# Designing a minibinder against a Strongyloidea bromo domain-containing protein

The target is a bromo domain-containing protein from Strongyloidea: MSDAIEKLSVRDTVEPFAYPVSLEAFPDYAANIDYPVDLDTIANRLRSGFYRRLKSLHQDIRHIAIAAEQFNEPTSAIVRNSRVVVETLIRFSR

The starting design is an 80-residue minibinder: PSKMALIPFRIKYFEKKGDPEMVKKLKRLARKLKAVLEAPPSPETEDKLEEIFLANAAILLKAVINDPEFVEANIEFLNN

All structures and binding outcomes here are computed predictions, not laboratory measurements.

1. What happens when the binder's Lys3 goes to Arg, Val64 to Glu and Ile65 to Ser? Lys3 lies against the target's Arg94, Val64 against its Val14 and Leu89, and Ile65 against its Leu39. Together the mutations are predicted to destabilize the complex severely, leaving no reliable bound arrangement. Putting polar groups on a hydrophobic surface is a plausible cause, though no single mutation can be blamed.

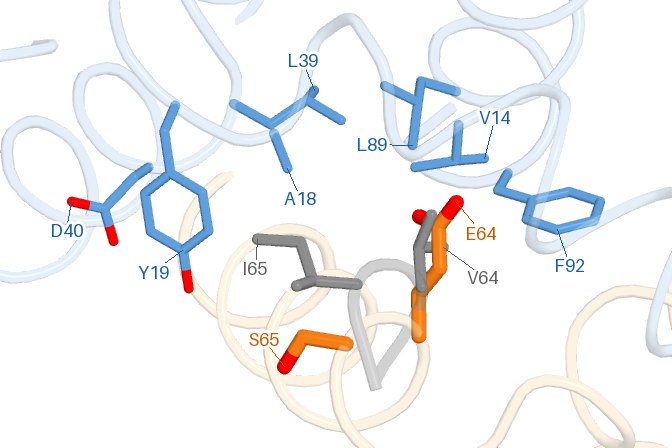
Val64 to Glu and Ile65 to Ser near the target's Val14, Leu39 and Leu89, with old side chains gray, new ones orange and target residues blue. Throughout, dashed lines are the polar contacts of just the one model drawn; the text follows the consensus of the predictions, so the two can differ.

2. How does Ile65 to Asp fare alone? This isoleucine, in the binder's third helix, covers the target's Leu39. The mutation is predicted to destabilize the complex. Asp65 only grazes the target's Arg11, and neighboring Val64 loses the target's Leu89. A short, charged side chain is probably a poor partner for leucine.

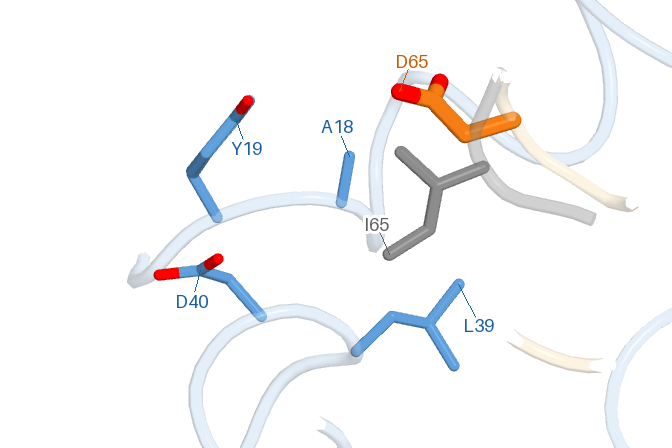
Ile65 to Asp, with the target's Ala18, Tyr19, Leu39 and Asp40.

3. Does reversing a charge in the binder's fourth helix matter? This step changes Glu69, which just brushes the target's Lys7, to Lys. Predicted stability stays about the same, so the starting design stands. Lys69 rests against Lys7 despite their like charges, suggesting that charge counts for little here.

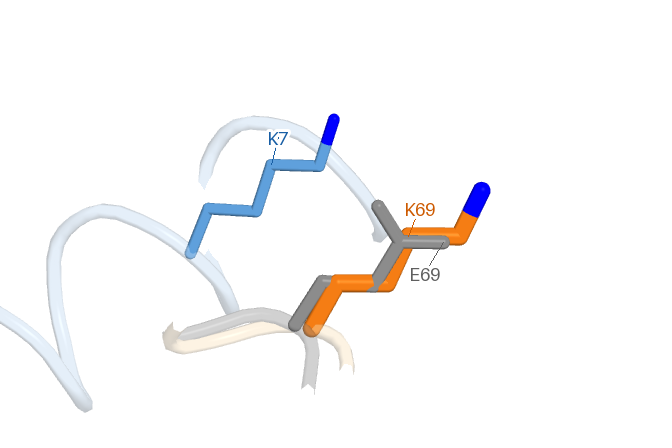
Glu69 to Lys beside the target's Lys7.

4. What about Glu69 to Pro, at that same light contact with the target's Lys7? Again the complex is predicted to be about as stable as before. Pro69 makes no lasting contact with the target, so this position seems to contribute little.

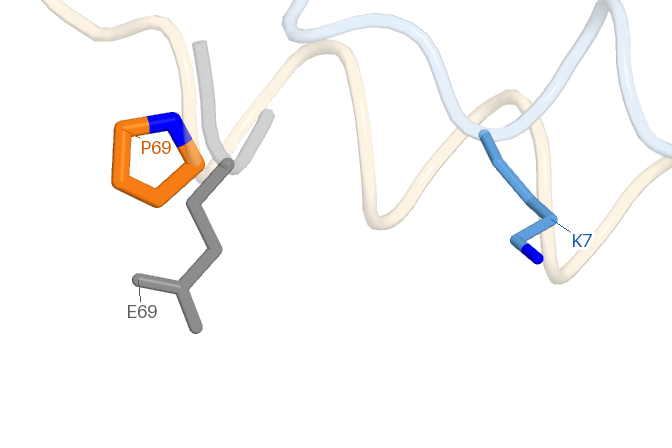
Glu69 to Pro beside the target's Lys7.

5. What does Ala57 to Met do in the binder's third helix? The alanine scarcely reaches the target's Leu46, Leu57 and Ser93. This mutation is predicted to stabilize the complex and gives the best design so far. Met57 nestles against those residues and the target's Phe92, probably filling hydrophobic space that alanine left empty. Elsewhere, the binder's Glu50 gains a salt bridge to Arg53 and its Ile65 reaches Tyr19, while its Leu60 loses Phe92 and Ser93.

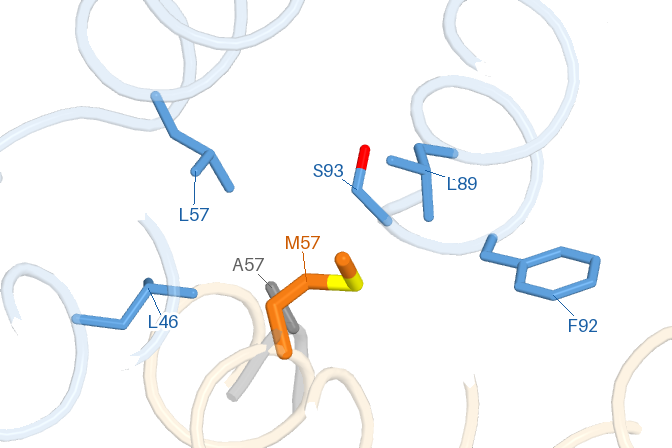
Ala57 to Met among the target's Leu46, Leu57, Phe92 and Ser93.

6. How do Leu6 to Lys, Glu50 to Asp and Leu61 to Ile work together? The binder's Leu6 skims the target's Arg94, and its Leu61 meets Ile42, Ala43 and Leu89. Its Glu50 forms a salt bridge with the target's Arg53 and a hydrogen bond to the target's Leu54 backbone. The trio is predicted to stabilize the complex and is carried forward. Lys6 hydrogen-bonds to the backbone of the target's Arg91 and Arg94, Asp50 keeps the glutamate's bonds while nestling against the target's Leu54, and Ile61 sits on Ala43 and Leu46. The binder's Asp47 also pairs with Arg53. The added polar bonds may explain the gain, but the credit cannot be divided.

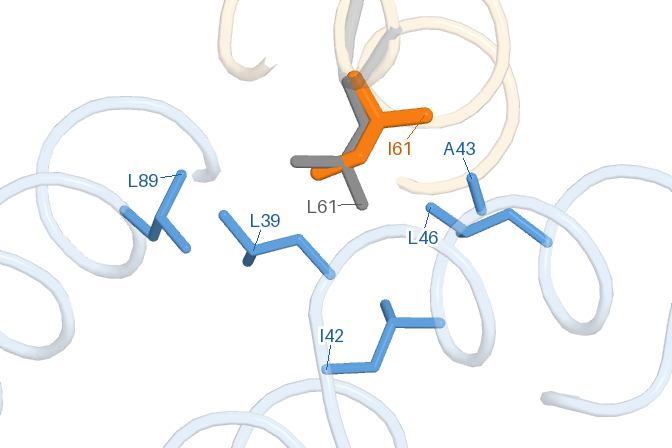
Leu61 to Ile, with the target's Ile42, Ala43, Leu46 and Leu89.

7. What follows from Ala58 to Leu? The binder's alanine already sits against the target's Leu46. The larger residue is predicted to destabilize the complex and is dropped. Leu58 reaches the target's Ala43 and Arg47 as well, but the binder's Met57 loses Leu46 and its Asp50 loses the hydrogen bond to the target's Leu54. Although some other contacts form, the bulk probably shifts the helix out of its preferred seat.

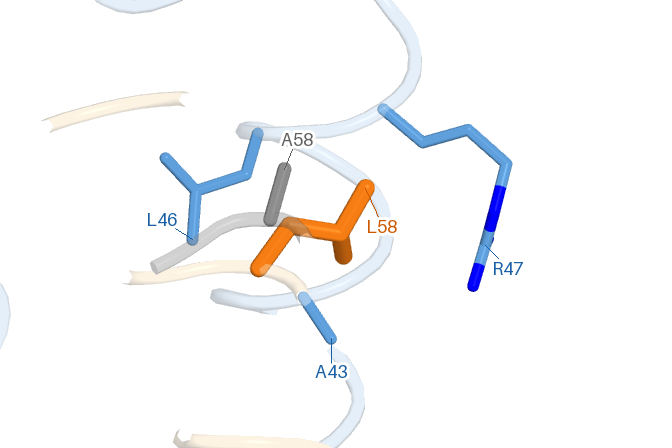
Ala58 to Leu facing the target's Ala43, Leu46 and Arg47.

8. What does Lys3 to Arg do by itself? In the best design so far, this first-helix lysine only grazes the target's Arg94. No real change in stability is predicted, and Lys3 stays. Arginine makes the same faint contact, which hints that the mutations at 64 and 65 caused the trouble in step 1.

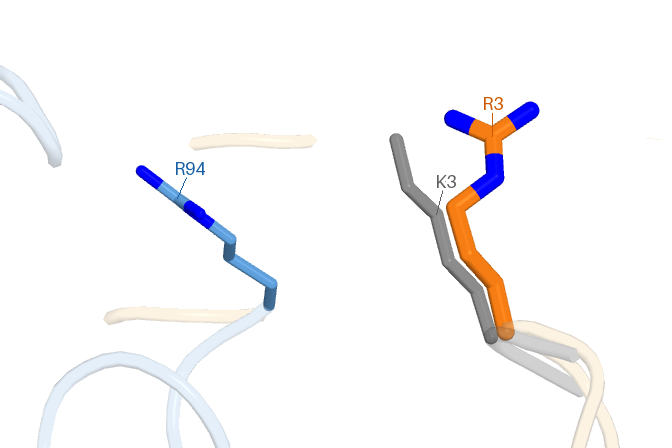
Lys3 to Arg near the target's Arg94.

9. How does the binder take Lys3 to Pro, Ile7 to Leu and Asn74 to Leu? Lys3 brushes the target's Arg94, Ile7 has no regular partner on the target, and Asn74 leans on the target's Phe92. The set is predicted to destabilize the complex sharply and is discarded. Pro3 meets Arg94, Leu7 stays clear of the target, and Leu74 touches Thr88 and Phe92. The binder's first helix gains contacts with Phe92, while its Met57 loses that ring and its Ile61 loses Leu46. Packing may have shifted at the third helix's expense, but the responsible mutation is unclear.

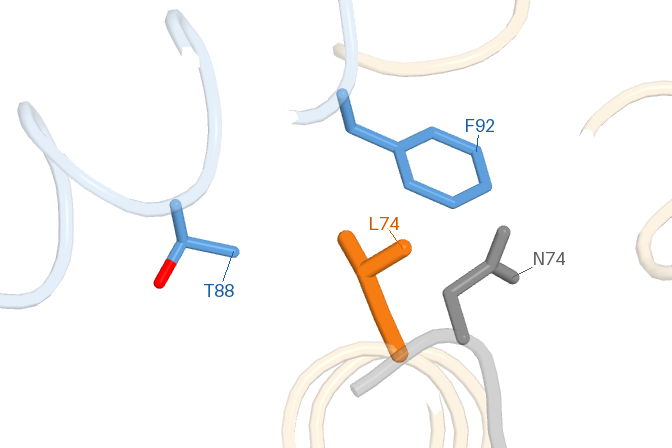
Asn74 to Leu beside the target's Thr88 and Phe92.

10. And Ile7 to Leu alone? The binder's isoleucine makes no consistent contact with the target. The swap leaves predicted stability essentially unchanged and is not kept. Leucine also stays off the target, so the loss in step 9 more likely involves Pro3, Leu74 or the combination.

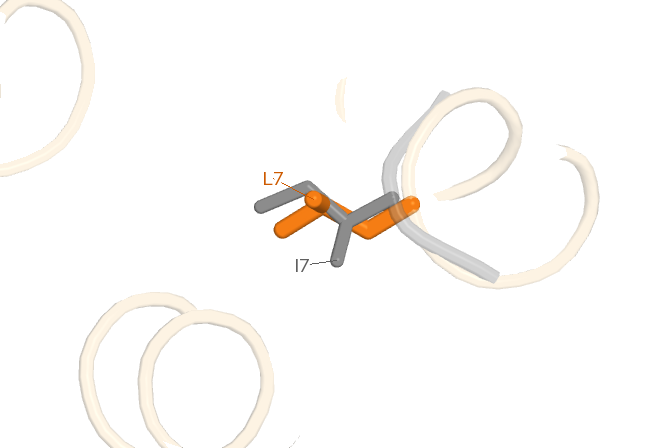
Ile7 to Leu, with no target residue close enough to be drawn.

11. What comes of Lys6 to Glu, Arg10 to Met and Met57 to Ile? The binder's Lys6 and Arg10 hydrogen-bond to the target's backbone, the first at Arg91 and Arg94 and the second at Phe92. Met57 lies among the target's Leu46, Leu57, Phe92 and Ser93. This combination is predicted to destabilize the complex greatly. Ile57 keeps the methionine's partners, but Glu6 and Met10 merely rest on Phe92, and the binder's Asp47 and Asp50 lose their salt bridges to Arg53. Glutamate and methionine cannot donate hydrogen bonds as the basic side chains did, a likely contributor, though no mutation is isolated here.

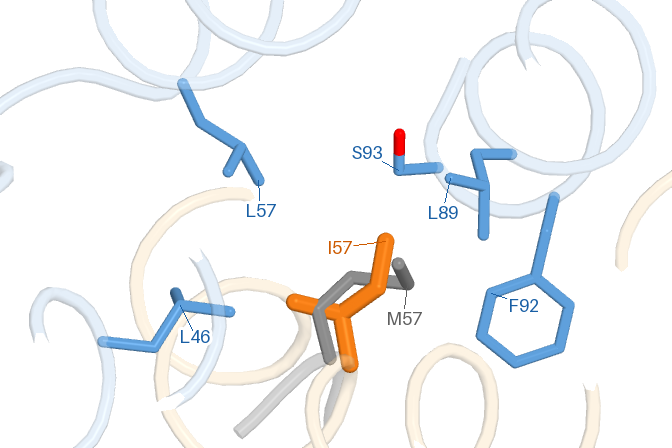
Met57 to Ile among the target's Leu46, Leu57, Phe92 and Ser93.

12. What is the effect of Ile75 to Val? This fourth-helix residue touches the target's Thr88 and Phe92. The complex is predicted to be neither more nor less stable to any clear degree, so isoleucine remains. Val75 gives up Thr88 but holds Phe92, apparently the more important partner.

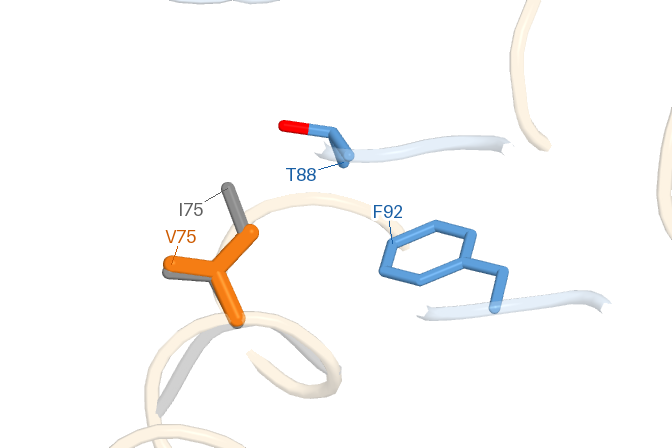
Ile75 to Val beside the target's Thr88 and Phe92.

13. Does Leu60 to Val make a difference? In the best design so far, this third-helix leucine has no steady hold on the target. Valine is predicted to stabilize the complex and is adopted. Val60 settles against the target's Phe92, as does the binder's Lys6, although the latter loses its hydrogen bond to Arg91. The binder's Leu54 also gains the target's Leu46. The shorter side chain may fit better between Met57 and the aromatic ring.

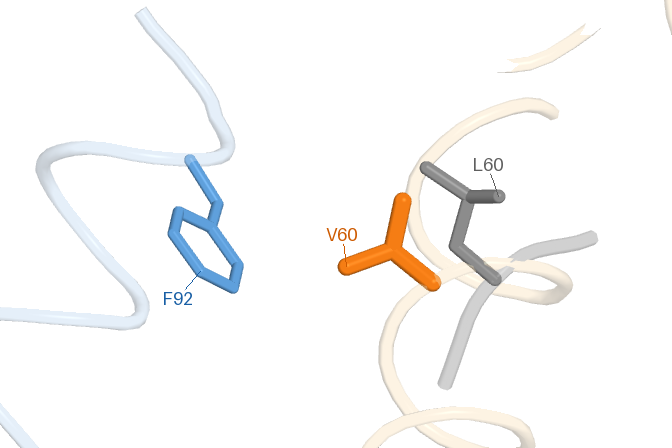
Leu60 to Val beside the target's Phe92.

14. What about Pro68 to Asp? The proline, in the binder's fourth helix, contacts the target's Lys7, Val10 and Arg11. Predicted stability hardly moves, and proline is retained. Asp68 keeps Val10 and Arg11 but forms no salt bridge, while the binder's Lys62 loses its own to the target's Asp40. The contacts do not explain why that loss costs so little.

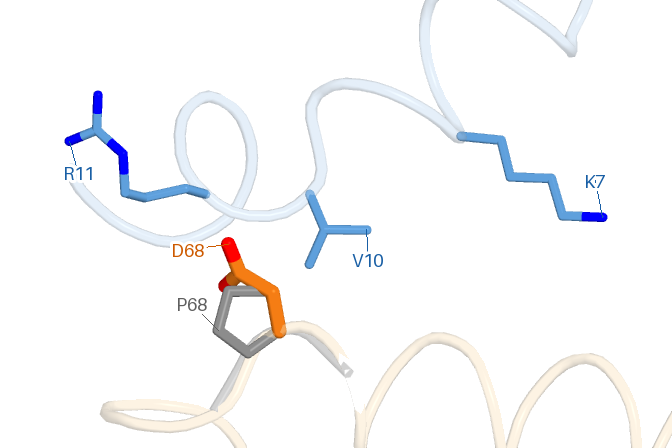
Pro68 to Asp, with the target's Lys7, Val10 and Arg11.

15. How does Ile75 to Phe turn out? The binder's isoleucine is still against the target's Thr88 and Phe92. This mutation is predicted to destabilize the complex and is set aside. Phe75 makes only glancing contact with the target's Thr88, Arg91 and Phe92. Since valine was tolerated, the site probably suits a compact, branched side chain better than a rigid ring.

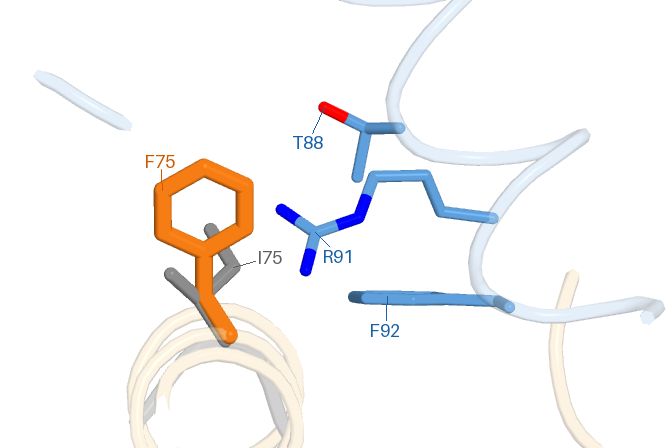
Ile75 to Phe near the target's Thr88, Arg91 and Phe92.

16. How does Lys3 to Arg behave now that the binder's lysine lies against the target's Arg94? The prediction is for much the same stability, so Lys3 is kept. Arg3 only skims Arg94, suggesting that this contact matters little.

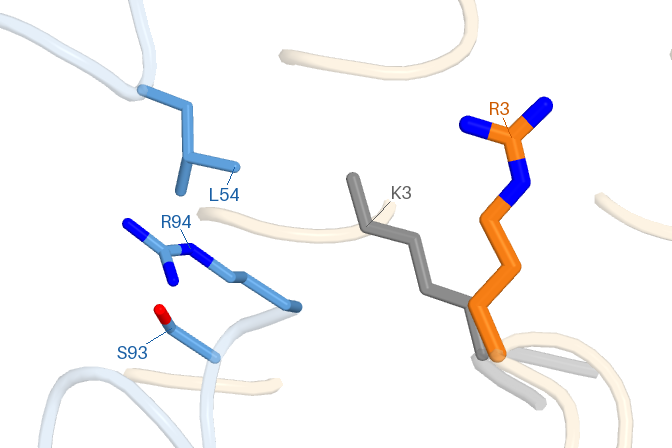
Lys3 to Arg, with the target's Leu54, Ser93 and Arg94.

The best design overall comes from step 13 and carries Leu6 to Lys, Glu50 to Asp, Ala57 to Met, Leu60 to Val and Leu61 to Ile. It is predicted to form a far more stable complex than the starting design, with a confidently modelled interface.

Its sequence is: PSKMAKIPFRIKYFEKKGDPEMVKKLKRLARKLKAVLEAPPSPETEDKLDEIFLANMAIVIKAVINDPEFVEANIEFLNN

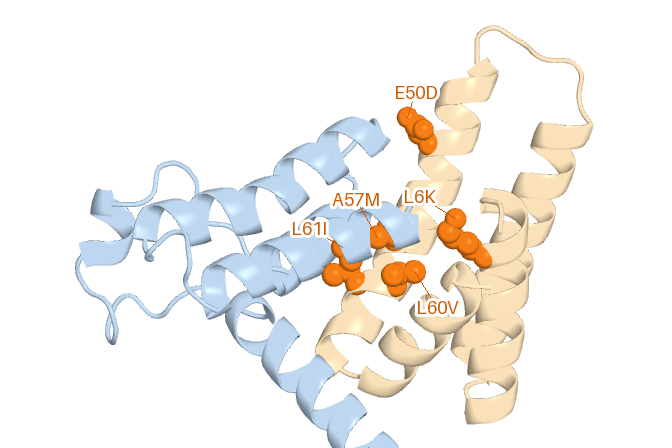
The whole final complex, with the target pale blue, the binder pale orange and side chains that differ from the start as orange spheres.

So what does this target want? The predictions favor a hydrophobic face on the binder's third helix, with each side chain sized to its place. The binder's Leu54 and Met57 cover the target's Leu46 and Leu57, with a small Ala58 alongside. Val60 meets the target's Phe92, and Ile61, Val64 and Ile65 extend the face over its Val14, Leu39, Ala43 and Leu89. In the fourth helix, position 75 suits isoleucine or valine against Phe92.

Around that face, the predictions favor acidic residues at binder positions 46, 47 and 50, facing the target's Arg53, and basic hydrogen-bond donors at 6 and 10, reaching the backbone of its Arg94 and Phe92. These preferences rest on modelled contacts and grouped mutations, so they are less certain. Lysine and arginine serve about equally at binder position 3, and positions 7, 68 and 69 tolerate the single swaps tried. The predictions argue against aspartate at 65, leucine at 58 and phenylalanine at 75 and, more tentatively, against making 64 and 65 polar together or removing the donors at 6 and 10.